Client: Which surface of the target, acylphosphatase, does this minibinder cover? Here are the sequences.

Target: METGGGDCVSRGAGQDLVAVVFEVHGRVQGVFFRVHTQEHAQHLGLTGWVQNMPGGTVKGEAEGPSAQVEKMLHWLRHVGSPQSRIDQLDILEKKSIAQRNYSSFEIIRKKRA

Starting binder: SLEELKRRVMEVARRAAEVARRAGAPEREVEMYRAYYRHVRDKKLPRDIVEIYYKIMMGHLRRLRRRLAAQ

This is the structural model for those sequences.
Amino acid sequence: METGGGDCVSRGAGQDLVAVVFEVHGRVQGVFFRVHTQEHAQHLGLTGWVQNMPGGTVKGEAEGPSAQVEKMLHWLRHVGSPQSRIDQLDILEKKSIAQRNYSSFEIIRKKRA
Amino acid sequence: SLEELKRRVMEVARRAAEVARRAGAPEREVEMYRAYYRHVRDKKLPRDIVEIYYKIMMGHLRRLRRRLAAQ
Repeated sequence: METGGGDCVSRGAGQDLVAVVFEVHGRVQGVFFRVHTQEHAQHLGLTGWVQNMPGGTVKGEAEGPSAQVEKMLHWLRHVGSPQSRIDQLDILEKKSIAQRNYSSFEIIRKKRA
Repeated sequence: SLEELKRRVMEVARRAAEVARRAGAPEREVEMYRAYYRHVRDKKLPRDIVEIYYKIMMGHLRRLRRRLAAQ
């Protein structure tokens, strides 16, 4: 296969891009939740970020085709990492976007010091 | 088939737990792979999630094998 990548953005599909800011409540810290979130998002072709919050929740943003974002939200709400317990998923913002704001899906690890 | 894919993910998770233990990974991490096994076995999961789990677990297994071999 001469192009080699195959990870090209679908340019002819005219896919609806959406961005969702979410917050997950439950037993979601200390259970590999951010790592699993990043890996799922990457395999779904989503960009954005995820971060542990001081109050014990996990917050993040996912950007991509609406169908793939909905798959991500389903996983966050109903499945989670194997050792997590999902008590609630809040959708803090959901909107159509013309272009992505992030180039990858990253775990935010900065300490406040 | 979905059932066959689930069996493959479970096999990889089981192997990942074994390799993690031999590589000296913390017990929490070993238990995470065992939890993955039970999760796939016991939950009704859509095929697309199981496909993603397979890719994730294969990546973990590959990294664990490299770590063990580097010891």

Consultant: It covers a helical patch that includes the target's His36, Glu39, His40, His43, Leu44 and Trp75, along with loops carrying Phe32, Val79, Pro82 and Gln83. The binder's second helix lies mainly against those loops, and its third against the helical patch. Every gain, loss or tie I describe, like every structure, is computed rather than measured.

Client: The first round mutates the binder with Tyr36Leu. Does that give better affinity than the starting design has?

Consultant: Yes, better predicted affinity. In helix 2, tyrosine rests against the target's His36 and Pro82, while leucine keeps only Pro82. Elsewhere, binder Tyr53 gains a hydrogen bond to the backbone of target Gly80, and binder Ile56 replaces Ile49 against target His40. The benefit may come from this resettling. Leu36 is carried forward.

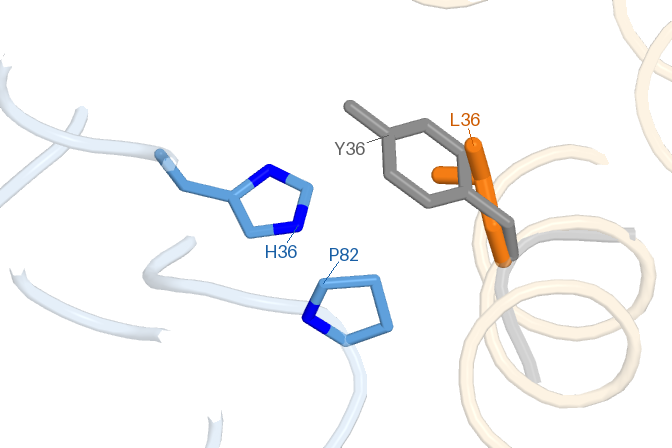
Tyr36Leu beside target His36 and Pro82, with the old side chain gray, the new one orange and target residues blue. Only one of the repeated predictions is pictured each time, with dashes for its possible hydrogen bonds; the text goes by what most predictions agree on, which may be fewer bonds.

Client: What's the verdict on Lys43Arg?

Consultant: Neutral, with predicted binding about unchanged. This loop lysine has no lasting contact, whereas arginine hydrogen-bonds to the backbone of target His78 and Val79. Those bonds may only repay the cost of shedding water and holding a flexible side chain still. Lysine stays.

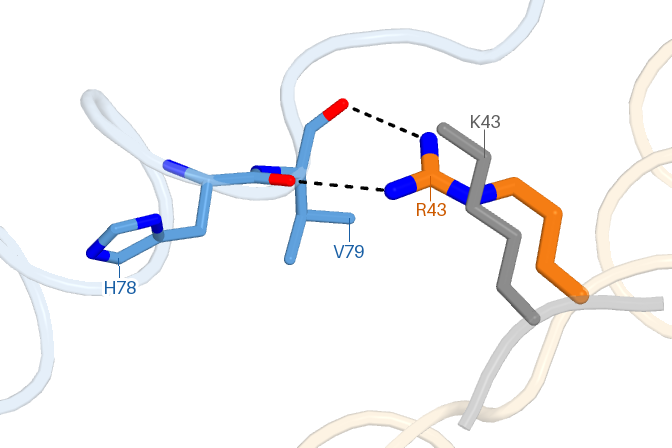
Lys43Arg with target His78 and Val79.

Client: Predict the effect of Tyr53Phe on complex formation.

Consultant: It is predicted to be strongly disfavoured. Tyr53, in binder helix 3, lies against target His40 and hydrogen-bonds to Trp75 and the Gly80 backbone. With phenylalanine, the binder has no reliable placement. Only the hydroxyl is removed, which suggests that its polar bonds help seat this design.

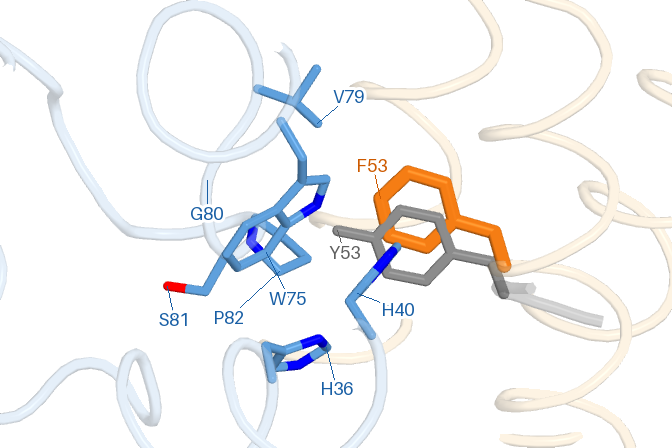
Tyr53Phe among target residues including His40, Trp75 and Gly80.

Client: Tell me whether the variant with Arg28Val and Ile52Leu gains or loses affinity.

Consultant: It loses a great deal of predicted affinity. Arg28, in binder helix 2, touches target Phe32 and hydrogen-bonds to the Gly30 backbone. Ile52, in helix 3, nestles among target His40, His43 and Leu44. The variant yields no trustworthy complex, and this round alone cannot divide the blame.

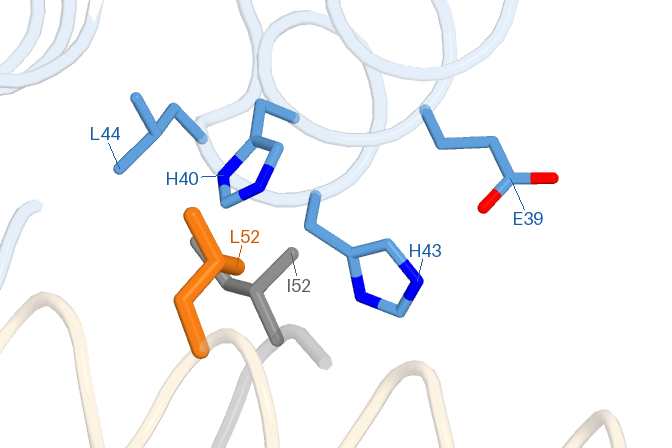
Ile52Leu with target Glu39, His40, His43 and Leu44.

Client: Does Met32Leu together with Tyr53Phe reduce affinity?

Consultant: Yes, modelled affinity falls sharply. Met32, in binder helix 2, normally leans on target Phe32, but the variant's position is too uncertain to show what leucine does. Removing the Tyr53 hydroxyl is already damaging alone, so all we learn is that Met32Leu does not rescue it.

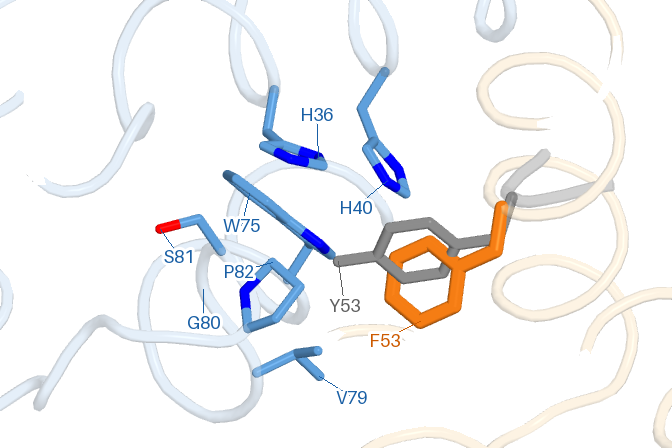
Tyr53Phe, with the variant laid onto the earlier design's pose, near target His40, Trp75 and Gly80.

Client: My colleague thinks Ala35Ile binds more poorly than the best design so far. Is that true?

Consultant: Yes, it is predicted to bind far more poorly. Ala35, in binder helix 2, sits against target Gln83, and with isoleucine no convincing arrangement emerges. A methyl group may fit beside this loop where a bulky, branched side chain cannot.

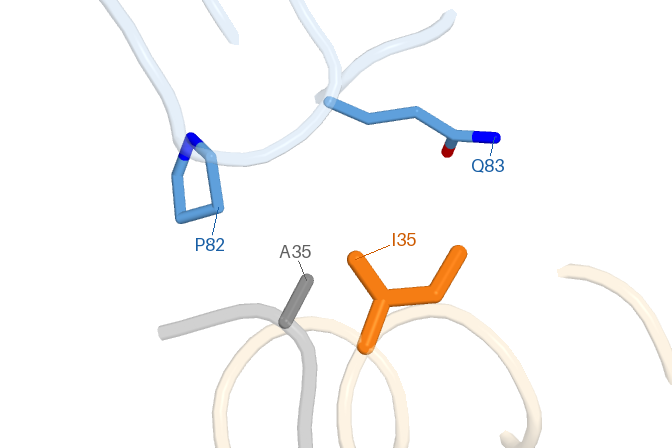
Ala35Ile with target Pro82 and Gln83.

Client: Does Ile52Leu on its own give better affinity?

Consultant: No, much poorer predicted affinity. The binder again lacks a dependable placement, so this mutation suffices for a loss like the one it shows alongside Arg28Val, whose own effect stays unknown. Leucine matches isoleucine in size but branches farther from the backbone, suggesting that target His40, His43 and Leu44 select for shape as well as hydrophobicity.

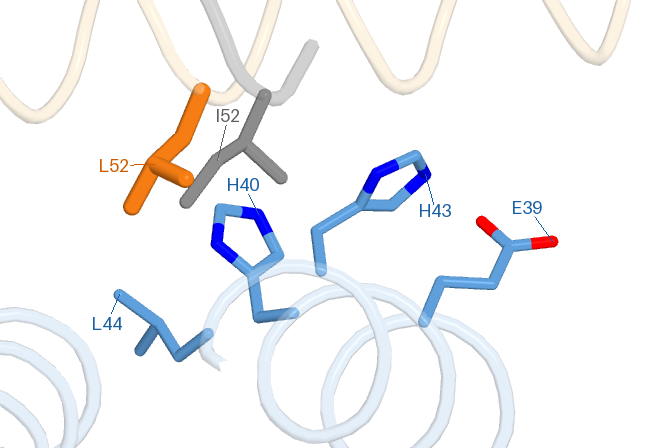
Ile52Leu beside target Glu39, His40, His43 and Leu44.

Client: What's the verdict on Glu29Arg with Leu36Asp?

Consultant: Neutral, as computed binding is about the same. In helix 2, Glu29 only grazes target Phe32, and arginine finds no steady partner. Asp36 trades leucine's contact with target Pro82 for a hydrogen bond to His36. Binder Met32 and Ala35 pick up target His36 and Pro82 respectively, while binder Tyr53 loses both hydrogen bonds. Gains and losses may cancel, so those bonds seem not to be essential in every setting. Neither mutation is kept.

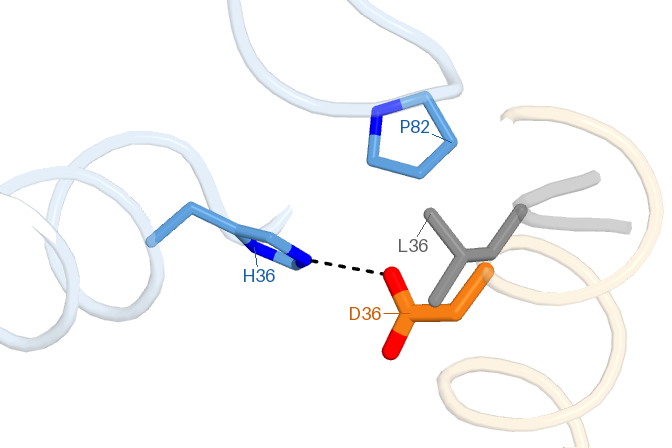
Leu36Asp with target His36 and Pro82.

Client: What do you predict for complex formation with Lys55Ser?

Consultant: It is predicted to be heavily disfavoured. Lys55, in binder helix 3, lies along target His43, which serine scarcely reaches. A new contact between binder His60 and target Glu39 does not compensate. Lysine's long hydrocarbon stretch probably matters for covering the histidine ring.

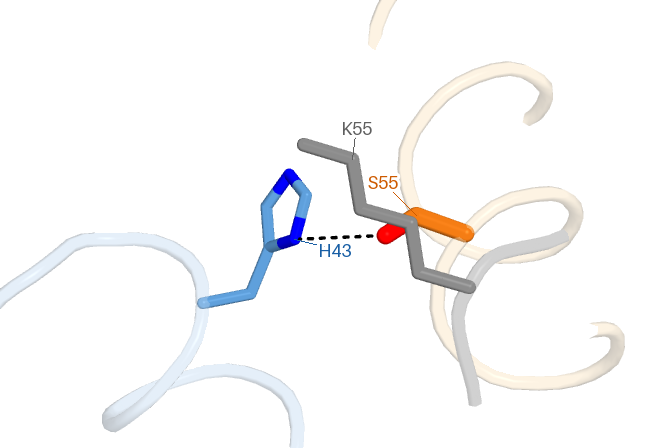
Lys55Ser with target His43.

Client: Does the Asp48Gln variant gain or lose affinity?

Consultant: It loses predicted affinity by a wide margin. Asp48, in binder helix 3, forms a salt bridge with target Lys71 in the starting design, but only brushes it in the best design so far. Glutamine leaves the complex uncertain. The lost charge could matter, though so faint a contact does not explain so large a drop.

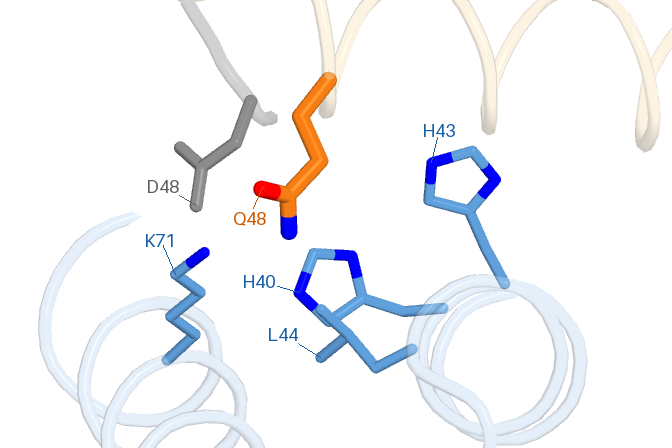
Asp48Gln with target His40, His43, Leu44 and Lys71.

Client: Does Leu36Trp with Lys55Leu reduce affinity?

Consultant: No, predicted affinity rises greatly. Trp36 spans target His36 and Pro82, where leucine meets only Pro82, and Leu55 keeps the contact with target His43. Binder Met32 and His60 gain packing against target His36 and Glu39 respectively, while binder Tyr53 loses its bond to target Gly80 and binder Ile56 leaves target His40. A broad indole and a nonpolar leucine plausibly cover the target's rings well, but neither can be credited alone. Both are carried forward.

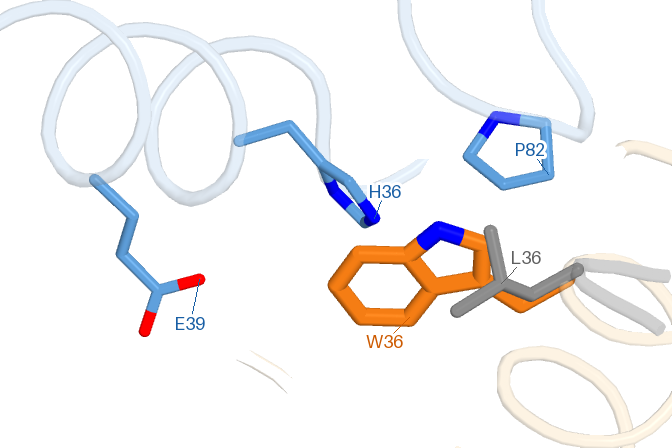
Leu36Trp with target His36, Glu39 and Pro82.

Client: My colleague expects Gly59Glu to weaken that design's binding. What is your opinion?

Consultant: It is predicted to bind more strongly. Neither residue at this helix 3 position holds a steady target contact, and binder Met32 loses target His36, so the contacts do not explain the gain. Glutamate favours a helix more than glycine does and may steady the binder. Glu59 is kept.

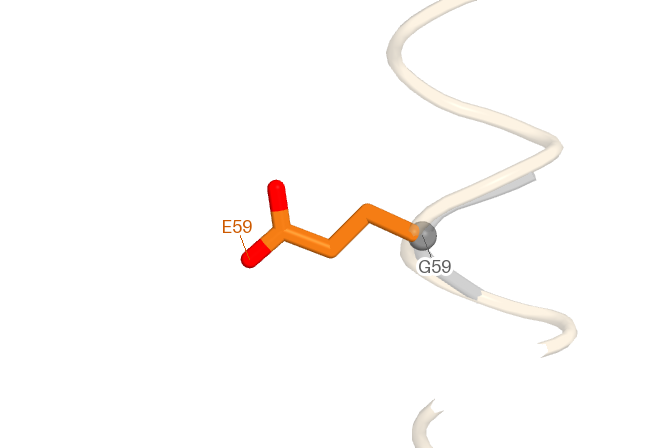
Gly59Glu, with no target residue close enough to be drawn.

Client: Does Tyr53Trp give better affinity than the best design so far?

Consultant: No, poorer computed affinity. Tryptophan touches target Val79, giving up tyrosine's packing against His40 and its hydrogen bond to Trp75. The larger ring apparently cannot take the same seat, so tyrosine stays.

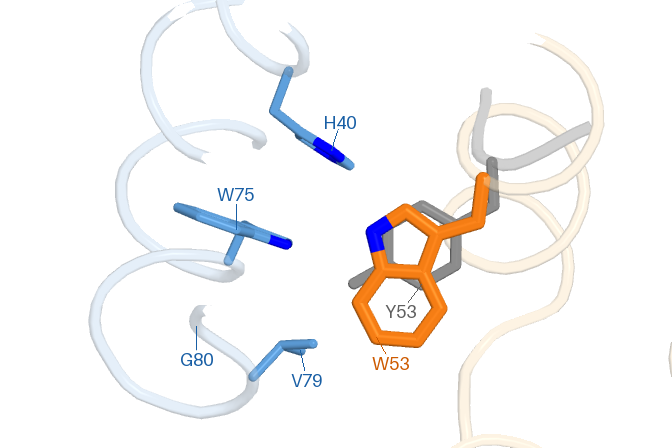
Tyr53Trp with target His40, Trp75, Val79 and Gly80.

Client: And the verdict on His39Val?

Consultant: Unfavourable, with much weaker predicted binding. Both side chains reach target Pro82 from helix 2, and binder Met32 even regains target His36, so the contacts offer no clear cause. Perhaps a flat imidazole suits the proline better, or valine weakens the helix.

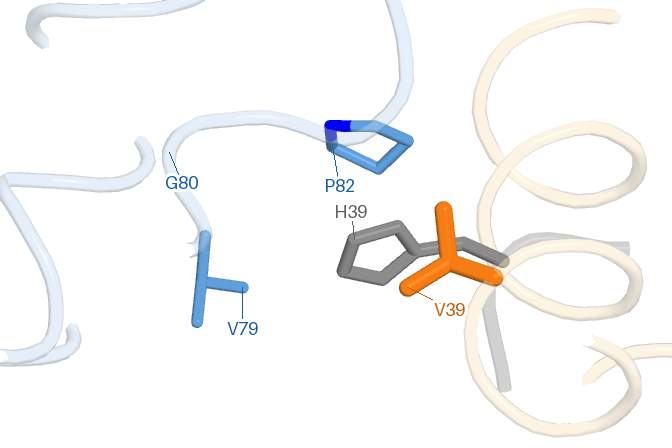
His39Val with target Val79, Gly80 and Pro82.

Client: Predict how Glu29Lys affects complex formation.

Consultant: It is predicted to leave it essentially unaffected. Either side chain only skims target Phe32, so charge seems to matter little at this edge of the interface. Glutamate stays.

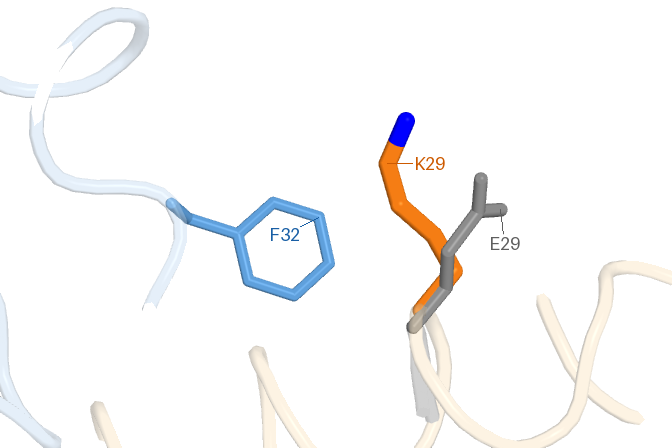
Glu29Lys with target Phe32.

Client: Tell me whether Glu29Asp with Ile52Arg gains or loses affinity.

Consultant: It loses heavily in predicted affinity, and no credible bound arrangement is found. Given the tolerance at binder position 29, the likelier cause is a long, charged arginine where isoleucine fits among target His40, His43 and Leu44, although this round does not separate the two.

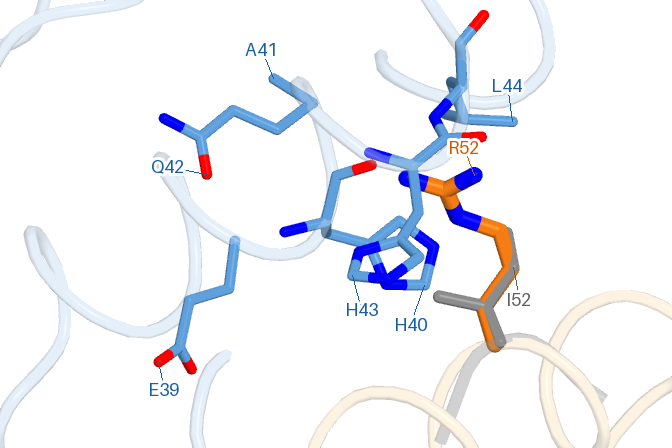
Ile52Arg, with the variant laid onto the earlier design's pose, near target His40, His43 and Leu44.

Client: Which design comes out best overall?

Consultant: The one that differs from the start by Tyr36Trp, Lys55Leu and Gly59Glu. Its predicted binding is far better, and its interface is modelled with confidence.

Its sequence is: SLEELKRRVMEVARRAAEVARRAGAPEREVEMYRAWYRHVRDKKLPRDIVEIYYLIMMEHLRRLRRRLAAQ

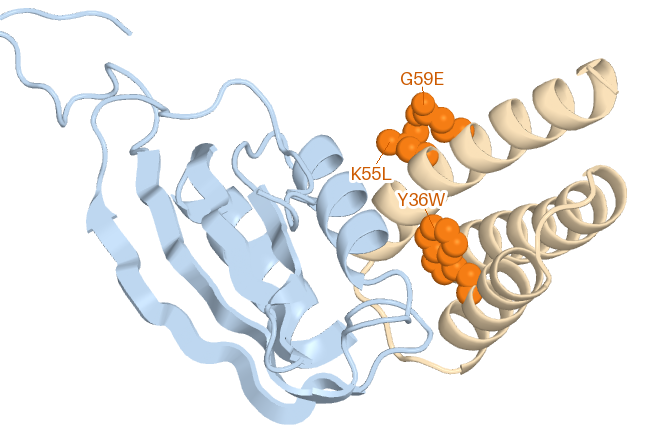
The whole final complex, with the target pale blue, the binder pale orange and the side chains that differ from the start as orange spheres.

Client: So what does this target want from a binder?

Consultant: The predictions favour well-shaped nonpolar cover for its histidines, supported by polar bonds. On binder helix 3, that means isoleucine at 52 against target His40, His43 and Leu44, tyrosine at 53 bonding to target Trp75, and enough hydrocarbon at 55, as in leucine, to cover target His43. Binder His60 and Arg63 offer target Glu39 a hydrogen bond and a salt bridge, though neither is varied here. On helix 2, the predictions favour a small alanine at 35 and histidine at 39 against the target's Pro82 and Gln83 loop, with tryptophan at 36 when paired with Leu55.

They also favour keeping binder Asp48 and having glutamate rather than glycine at 59, while reversing the charge at 29 or placing arginine at 43 gains nothing clear. What they warn against is bulk at 35, valine at 39, a short polar side chain at 55, and even conservative-looking swaps at 52 and 53.